The target was the uncharacterized protein HI_0374 from Haemophilus influenzae: MQTLEQLTSPEHSAWITLSQWIDNARNHCEVIKKDQSSAERELFTMQMPTSSPMGAVIYETGGILIHYGWLRILGSGSFKLPRGLMDWNFSKSFSESGEKPKYLLVADDVIGGYFALNGGSLGNNIGKIYYYSSKDLTWHNLNFTYTEFLAWVLNGDVEAFYQGLFWKNWQDDVKQLDGNQVFVFTPDLNQDRKIAIDERQKQEVNIETHYQANFAEKNKFDLAYSVA

The starting binder was a nanobody, numbered here sequentially rather than by an antibody scheme: QWQLVESGGGLVQAGGSLRLSCTASGFTVGSYIMGWYRQTAGNEREWVAFIFSSGSTDYADSVKGRFTISRDNAKNTVYLQMNSLKPEDTAVYYCAAFKLVGLRSYSYWGQGTPVTVSS

The two are predicted to dock like this:
Amino acid sequence: MQTLEQLTSPEHSAWITLSQWIDNARNHCEVIKKDQSSAERELFTMQMPTSSPMGAVIYETGGILIHYGWLRILGSGSFKLPRGLMDWNFSKSFSESGEKPKYLLVADDVIGGYFALNGGSLGNNIGKIYYYSSKDLTWHNLNFTYTEFLAWVLNGDVEAFYQGLFWKNWQDDVKQLDGNQVFVFTPDLNQDRKIAIDERQKQEVNIETHYQANFAEKNKFDLAYSVA
Amino acid sequence: QWQLVESGGGLVQAGGSLRLSCTASGFTVGSYIMGWYRQTAGNEREWVAFIFSSGSTDYADSVKGRFTISRDNAKNTVYLQMNSLKPEDTAVYYCAAFKLVGLRSYSYWGQGTPVTVSS
Repeated sequence: MQTLEQLTSPEHSAWITLSQWIDNARNHCEVIKKDQSSAERELFTMQMPTSSPMGAVIYETGGILIHYGWLRILGSGSFKLPRGLMDWNFSKSFSESGEKPKYLLVADDVIGGYFALNGGSLGNNIGKIYYYSSKDLTWHNLNFTYTEFLAWVLNGDVEAFYQGLFWKNWQDDVKQLDGNQVFVFTPDLNQDRKIAIDERQKQEVNIETHYQANFAEKNKFDLAYSVA
Repeated sequence: QWQLVESGGGLVQAGGSLRLSCTASGFTVGSYIMGWYRQTAGNEREWVAFIFSSGSTDYADSVKGRFTISRDNAKNTVYLQMNSLKPEDTAVYYCAAFKLVGLRSYSYWGQGTPVTVSS
């Protein structure tokens, strides 16, 4: 394992380039101020240097809010987004230090979508960002590395990606949403595709509860078979 | 319907320059992320450069300071200006466009233009 001093290199930090991207970003973004001890703990746990984009995001930010908070890029965690990337992935994609995860959750959105770096369990393209869609409850390969994903959230057409999923007054609703919450809809987004988003009822749900509902259901079946 | 056509590749001496062009049809290059990639035999495609709708750019470390990506929206064309070329830059160069819409990703590639840098 490398020391924190070996993982940090101000002269070679990817943050220099990333901060320039953020300053010039087409899309609205907000960098959440890091808590230094959390940033150090998360970087040390990840064992990626700050010369990598992901290492820089974790070490330099508590997270990054994209498009007025619609999409949340995980950093080292903060009051406003109280999920550090490694802490969030613990007991999901890995459960022991040094374990090589089969996926790594790196971002999420307010409609229950998840962005993950594929390590092999999400599909055939290792090292690409996959998106779990609330509209069909499946993983989709976005064919981006983490760096390309960052470029896209800062400068890409985020509104086209979420076409038809912005409801009236969504900015006010998202502004009031806790960083650990997502919106869920009734009828579910994966049902009754002809019903417009504004005609659905919505409620806030804790993102841990949402994650478990989408993925632990399969684990419950597996656990039941293995106990029997 | 979406098509990308690369041109401008060829043989060049080390230290020389080339300018690659990528002309698009079926879409407007300024509305999407455009990129250049390169590939040597037996290896996966390697990212070289991006240009975003905002005009912001990024480069792989191996080409920083030597390569410049640019865009001419009136001609619907993306360029890669390659200076101070090295034998290690020898590859087939591909233009790419990425469309993310409706929670789906689509990627479009040109046919490639070969670049050979002789020592």

The site centered on the target's aromatic residues Phe144, Trp152 and Phe161, which met Leu100 in the nanobody's CDR3 loop. Further along that loop, Leu103 rested against target Tyr131, Phe161 and their neighbors, and Arg104 formed a salt bridge with target Asp136. CDR2 covered a more polar flank around target Trp21, Arg26 and Asn155, while framework Tyr37 hydrogen-bonded to target Glu148. All structures were predictions, and effects on binding were computed from them rather than measured.

Each round altered the template, meaning the best design so far. Round 1 tried F50P/V101Y, where binder Phe50 had lain against target Glu148 and binder Val101 against target Ala160. The pair was predicted to diminish binding, and the nanobody could not be placed reliably. Proline lacks a backbone NH and may have disturbed the strand leading into CDR2, although the tyrosine could also have contributed.

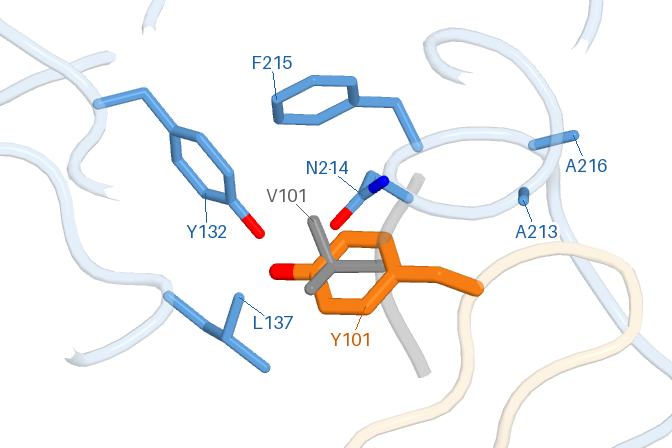
V101Y is shown near target Tyr132, Leu137 and Phe215, with the old side chain superposed in gray, the new one in orange and target residues in blue. Only one of the repeated predictions is pictured each time, with dashes for its possible hydrogen bonds; the discussion ignores those that don't recur across predictions.

Round 2, L100I/V101P, changed the leucine on the target's aromatic center and the valine beside target Ala160. This was expected to reduce affinity, and no dependable pose emerged. Isoleucine branches closer to the backbone than leucine, and proline restricts backbone angles, so either might have misshaped CDR3.

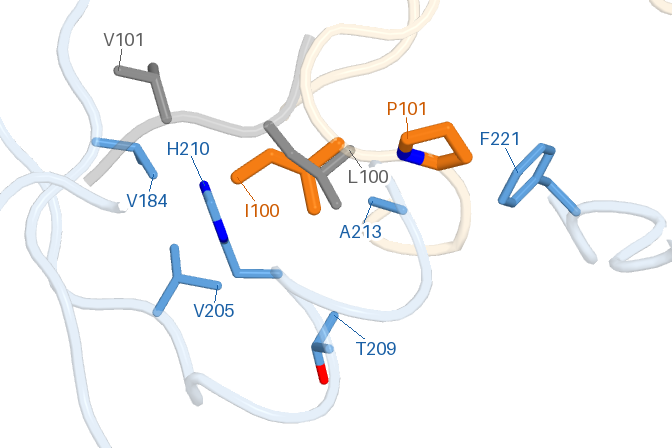
L100I/V101P is shown with target Val184, His210 and Phe221.

In round 3, S53T/L100I/V101T altered the same two positions along with binder Ser53, which had hydrogen-bonded to target Arg26 and the Asn155 backbone. Predicted binding diminished, and the new contacts were uncertain. Threonine resembles valine in shape but adds a hydroxyl, which may have suited the nonpolar contact poorly; its effect was not isolated.

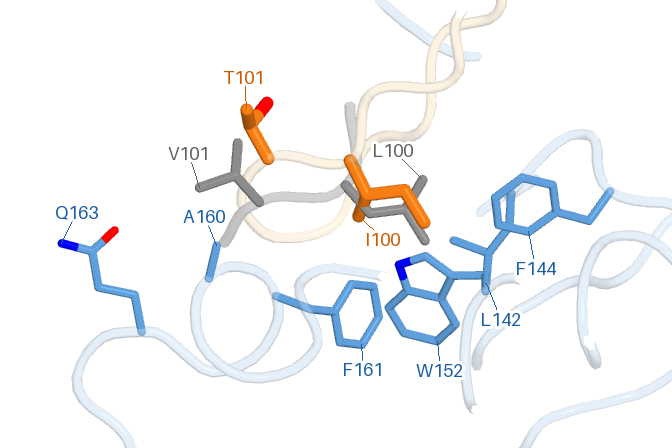
L100I/V101T is shown with target Phe144, Trp152, Ala160 and Phe161.

Round 4 introduced S54Q/G102M/S105H. All three original residues made hydrogen bonds: Ser54 to target Asn155, Gly102 to the backbone of target Ala160 and Phe161, and Ser105 to the backbone of target Leu142. The replacements were expected to reduce affinity. With no trustworthy pose, crowding from three larger side chains was only a possible explanation.

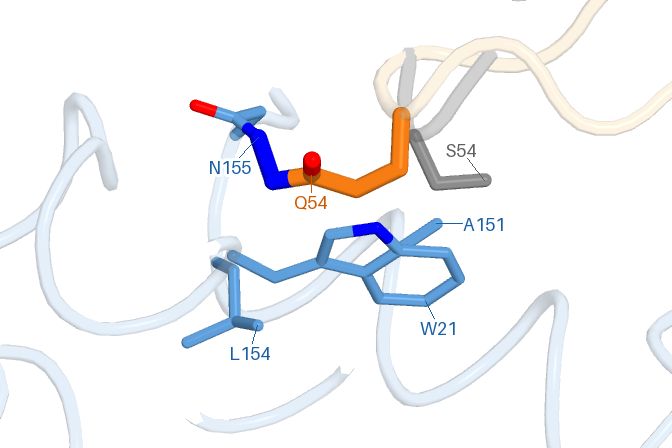
S54Q is shown with target Trp21, Ala151 and Asn155.

F98Y/G102N, in round 5, added a hydroxyl to the binder ring touching target Phe144 and replaced the glycine bonded to the target backbone. Together they were predicted to diminish binding. The complex was too uncertain to show which replacement was responsible.

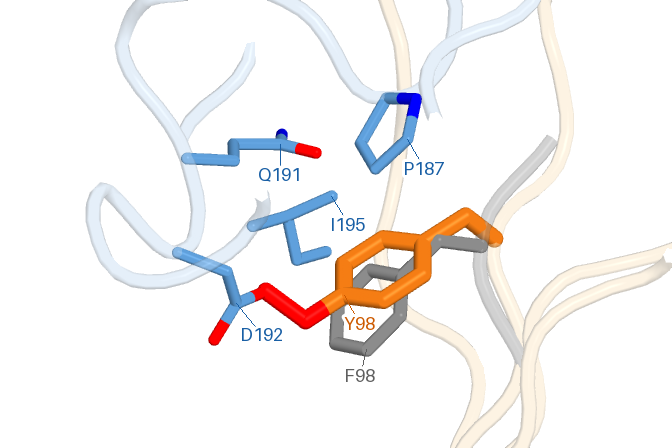
F98Y is shown with target Pro187, Gln191 and Ile195.

Round 6 made S53T/D58E in CDR2, where Ser53 had bonded to target Arg26 and Asn155, and Asp58 had touched target Trp21. This pair was expected to enhance affinity greatly, and it became the template. Glu58 kept the Trp21 contact and hydrogen-bonded to target Asn24, while Thr53 had no consistent partner. Binder Trp47 and Phe50 also reached Trp21, and binder Asp61 bonded to target Thr17, although a few contacts elsewhere lapsed. Better seating against the helix bearing Trp21 plausibly explained the gain, but neither replacement could be credited alone.

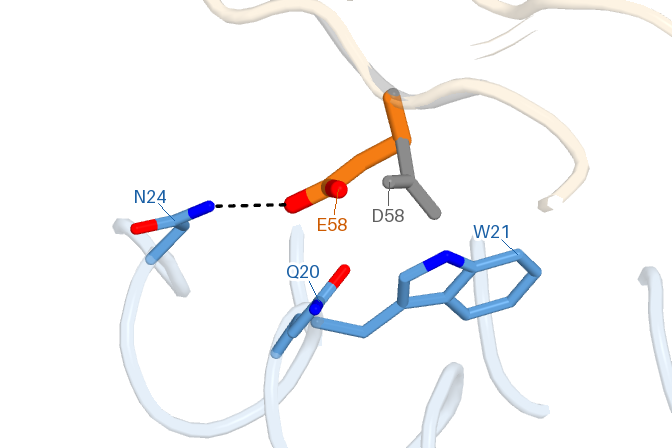
D58E is shown with target Gln20, Trp21 and Asn24.

Round 7 applied L100I/V101P to this template, in which Leu100 touched target Leu142, Phe144, Trp152 and Phe161, and Val101 grazed target Ala160 and Gln163. The prediction was for sharply diminished binding, with no reliable placement. The changes in CDR2 evidently could not compensate for altering this part of CDR3.

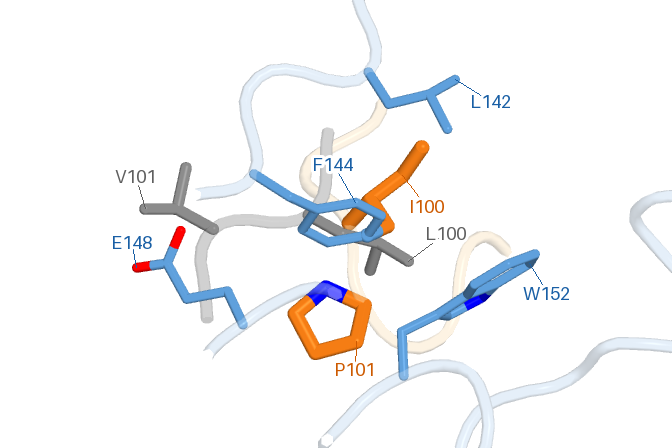
L100I/V101P is shown with target Leu142, Phe144, Glu148 and Trp152.

Round 8 combined I33T/T53S/L100K. Binder Ile33 had touched target Trp152, Thr53 had lacked a regular partner, and Leu100 had occupied the aromatic center. A large reduction in affinity was expected, and the pose was unresolved. Burying lysine's charge among aromatic rings seemed the likeliest cost, though the other replacements could not be excluded.

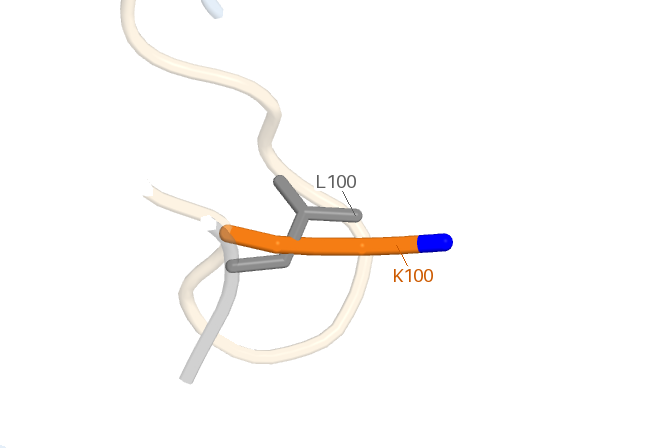
L100K is shown with the earlier binder superposed.

In round 9, E58I/G102H replaced the glutamate contacting target Trp21 and Asn24 and the glycine bonded to target Ala160. It was predicted to diminish binding severely. No credible arrangement emerged from which to read a cause.

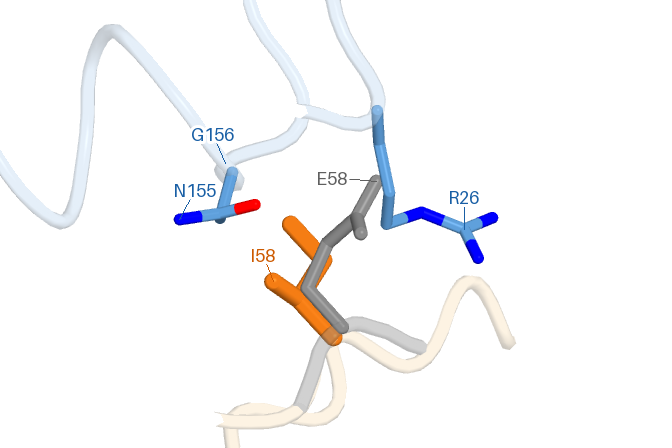
E58I is shown with target Arg26, Asn155 and Gly156.

Round 10 put E58V/G102R at those same two contacts. Expected affinity was again greatly reduced, and the nanobody's position was uncertain. Because both ends of the interface changed together, the result did not show that either original residue was essential.

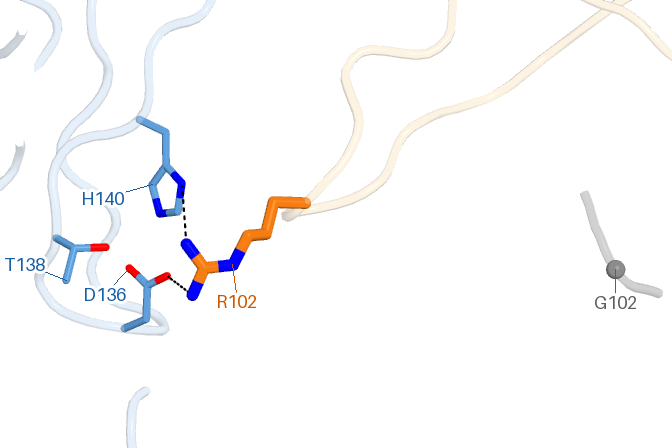
G102R is shown with target Asp136, Thr138 and His140.

F98Y/L103W followed in round 11. Binder Phe98 had touched target Phe144 and Glu148, while Leu103 had met target Tyr131, Ser133, His140 and Phe161. The pair was predicted to diminish binding. Trp103 reached more of the target and hydrogen-bonded to its His140, but Tyr98 lost Glu148, and binder Ile33, Phe50 and Glu58 also lost contacts. With framework contacts gained as well, this mixed picture did not explain the decline.

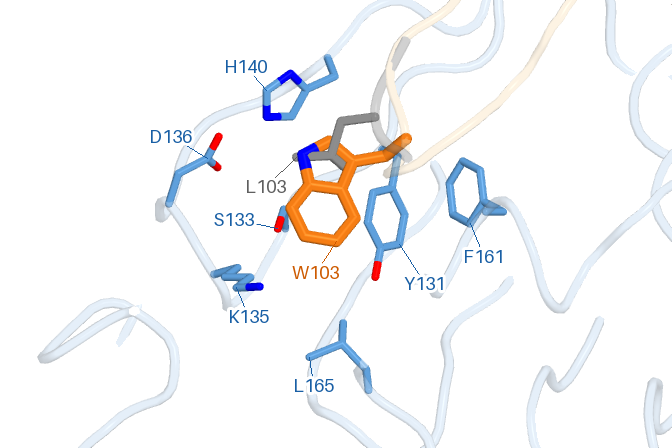
L103W is shown with target Tyr131, His140, Phe161 and Leu165.

Round 12 brought S56Q/G102Y/S105F. Binder Ser56 had only brushed target Arg26 and Asn155, while Gly102 and Ser105 had bonded to the target backbone at Ala160 and Leu142, respectively. The set was predicted to boost binding and was carried forward. Gln56 hydrogen-bonded to the backbone of target Asn24. Tyr102 made backbone bonds to target Ala160 and Phe161 and leaned on Gln163, so glycine was not required there. Phe105 gave up a hydrogen bond but covered target Leu142, Asn143 and Phe144. Greater reach across the site probably helped, although the contributions could not be separated.

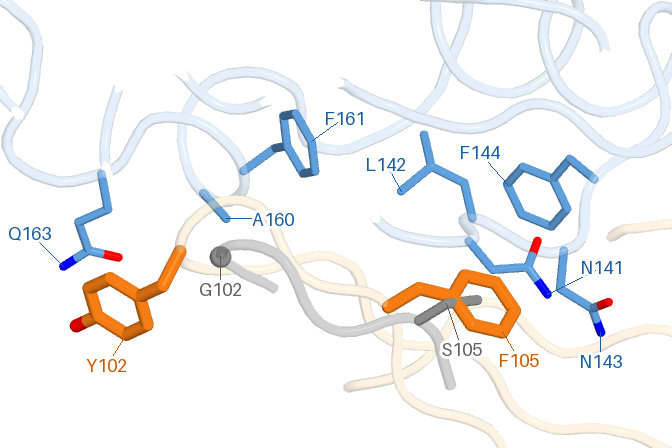
G102Y/S105F is shown with target Leu142, Phe144, Phe161 and Gln163.

In round 13, E58I/L103G removed the glutamate now hydrogen-bonded to target Trp21 and Asn155, and the leucine nestled among target Tyr131, Lys135, Phe161, Tyr162 and Leu165. This was expected to reduce affinity steeply. The nanobody adopted another pose, with Ile58 against target Trp152 and Gly103 bonded to target Ser51. Loss of the leucine's packing may have helped dislodge CDR3 in this template.

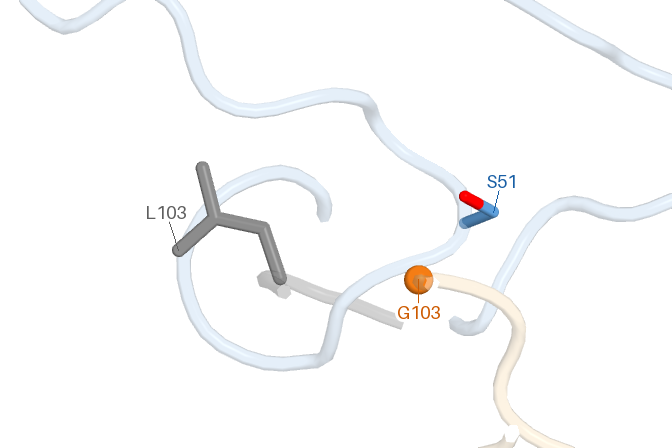
L103G is shown with target Ser51.

Round 14, L103G/F105S, removed that same leucine together with the binder ring covering target Leu142 through Phe144. Predicted binding was greatly diminished. The pose again differed, leaving both new residues near target Ser51. This template apparently could not spare both hydrophobic side chains at once.

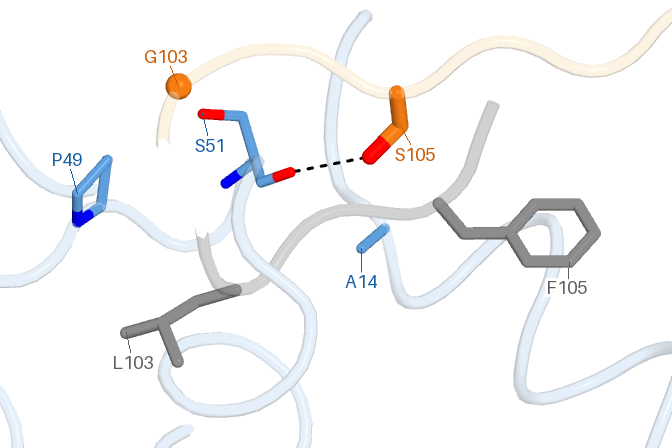
L103G/F105S is shown with target Ala14, Pro49 and Ser51.

Round 15 tested E58V/Y102R/F105S, changing the binder's side-chain contacts with target Trp21 and Asn155, with Gln163, and with Leu142 through Phe144. The prediction leaned toward reduced affinity, with some doubt. In a shifted pose, Val58 touched Trp21, Arg102 kept the backbone bonds and hydrogen-bonded to Gln163, and Ser105 regained its bond to Leu142. These reasonable contacts offered no clear cause.

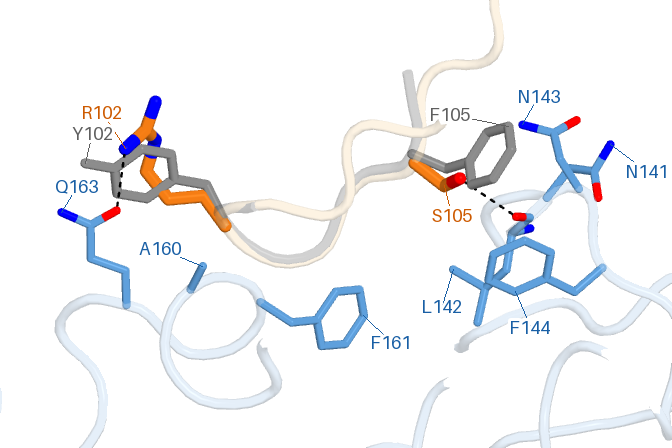
Y102R/F105S is shown with target Leu142, Phe144, Phe161 and Gln163.

Round 16 used E58V/Y102N, replacing the glutamate bonded to target Trp21 and Asn155 and the tyrosine beside target Gln163. It was expected to enhance affinity slightly and became the template. Val58 still lay against Trp21, and Asn102 retained the backbone bonds to target Ala160 and Phe161. Those preserved interactions probably mattered more than the lost ones. Both replacements had appeared in unfavorable combinations earlier, a reminder that a combined result does not judge each member.

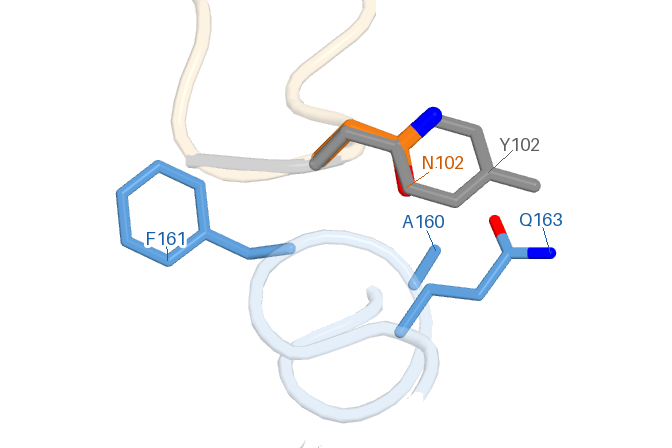
Y102N is shown with target Ala160, Phe161 and Gln163.

In round 17 came F50H/V58Y/R104Y. Binder Phe50 had contacted target Phe144, Glu148 and Ala151, Val58 had touched target Trp21, and Arg104 had paired with target Asp136. These replacements were predicted to diminish binding drastically, and no pose could be trusted. Loss of the salt bridge, a more polar ring at 50 or extra bulk at 58 could each have contributed.

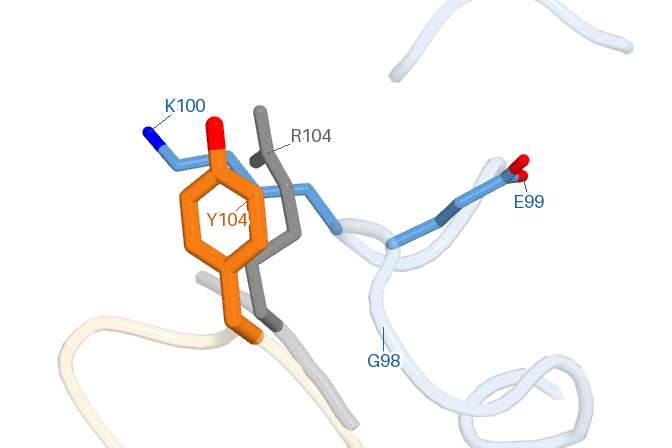
R104Y is shown with target Gly98, Glu99 and Lys100.

Round 18 made Q56T/L103G/F105S, replacing the glutamine bonded to target Asn24, the leucine beside target Tyr131 and Phe161, and the ring over target Leu142 through Phe144. Expected affinity was essentially unchanged, and the template was retained. Thr56 touched target Asn155, Gly103 kept the backbone bond to Phe161, and Ser105 hydrogen-bonded to Leu142 and Asn143. Binder Phe98 and Ser107 also reached Asn143, perhaps helping to offset the lost packing. The contrast with round 14 suggested that the need for Leu103 and Phe105 depended on the residues at binder positions 56, 58 and 102.

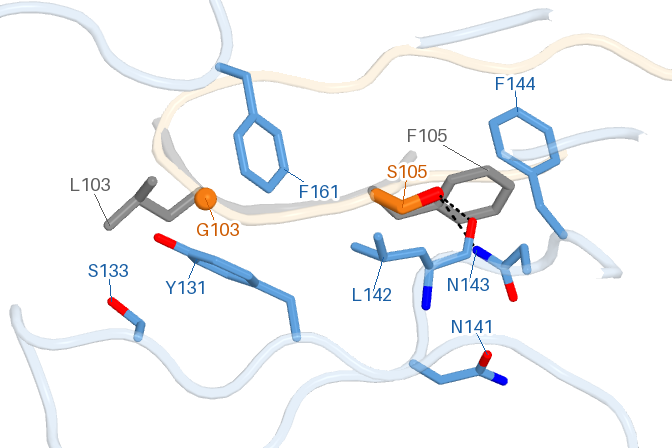
L103G/F105S is shown with target Tyr131, Leu142, Asn143 and Phe161.

The best design overall came from round 16. It carried S53T/S56Q/D58V/G102N/S105F relative to the start, had a confidently modelled interface, and was predicted to bind far better: QWQLVESGGGLVQAGGSLRLSCTASGFTVGSYIMGWYRQTAGNEREWVAFIFTSGQTVYADSVKGRFTISRDNAKNTVYLQMNSLKPEDTAVYYCAAFKLVNLRFYSYWGQGTPVTVSS

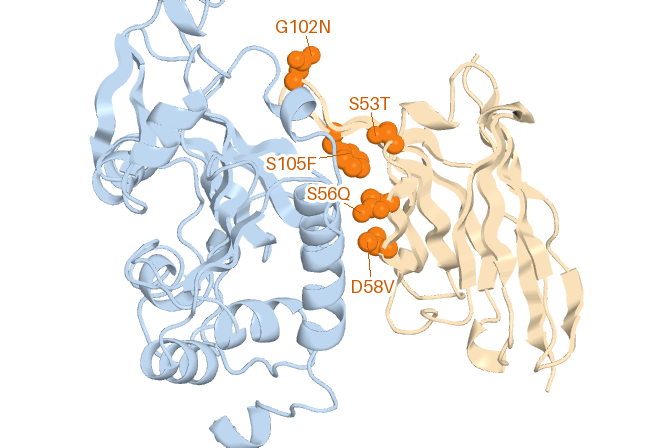
The whole final complex is shown with the target in pale blue, the binder in pale orange and the changed side chains as orange spheres.

Taken together, the predictions favored a binder that covered the target's aromatic center with hydrophobic side chains: Leu100 against Phe144, Trp152 and Phe161, supported by binder Phe50, Phe52, Phe98 and Val101. Binder positions 102 and 103 supplied backbone hydrogen bonds to target Ala160 and Phe161, with asparagine or tyrosine acceptable at 102. Leucine at 103 and phenylalanine at 105 were the safer choices, though dispensable in one setting. On the other flank, the favored design set Val58 and framework Trp47 against target Trp21 and extended Gln56 to the backbone of target Asn24. It also kept binder Arg104 paired with target Asp136, and binder Tyr37 bonded to target Glu148.

The predictions disfavored every combination that altered binder Phe50, Phe98, Leu100, Val101 or Arg104, as well as the one with tryptophan at 103. Proline at 50 or 101 and a charge at 100 were the most chemically plausible things to avoid, although none was tested alone.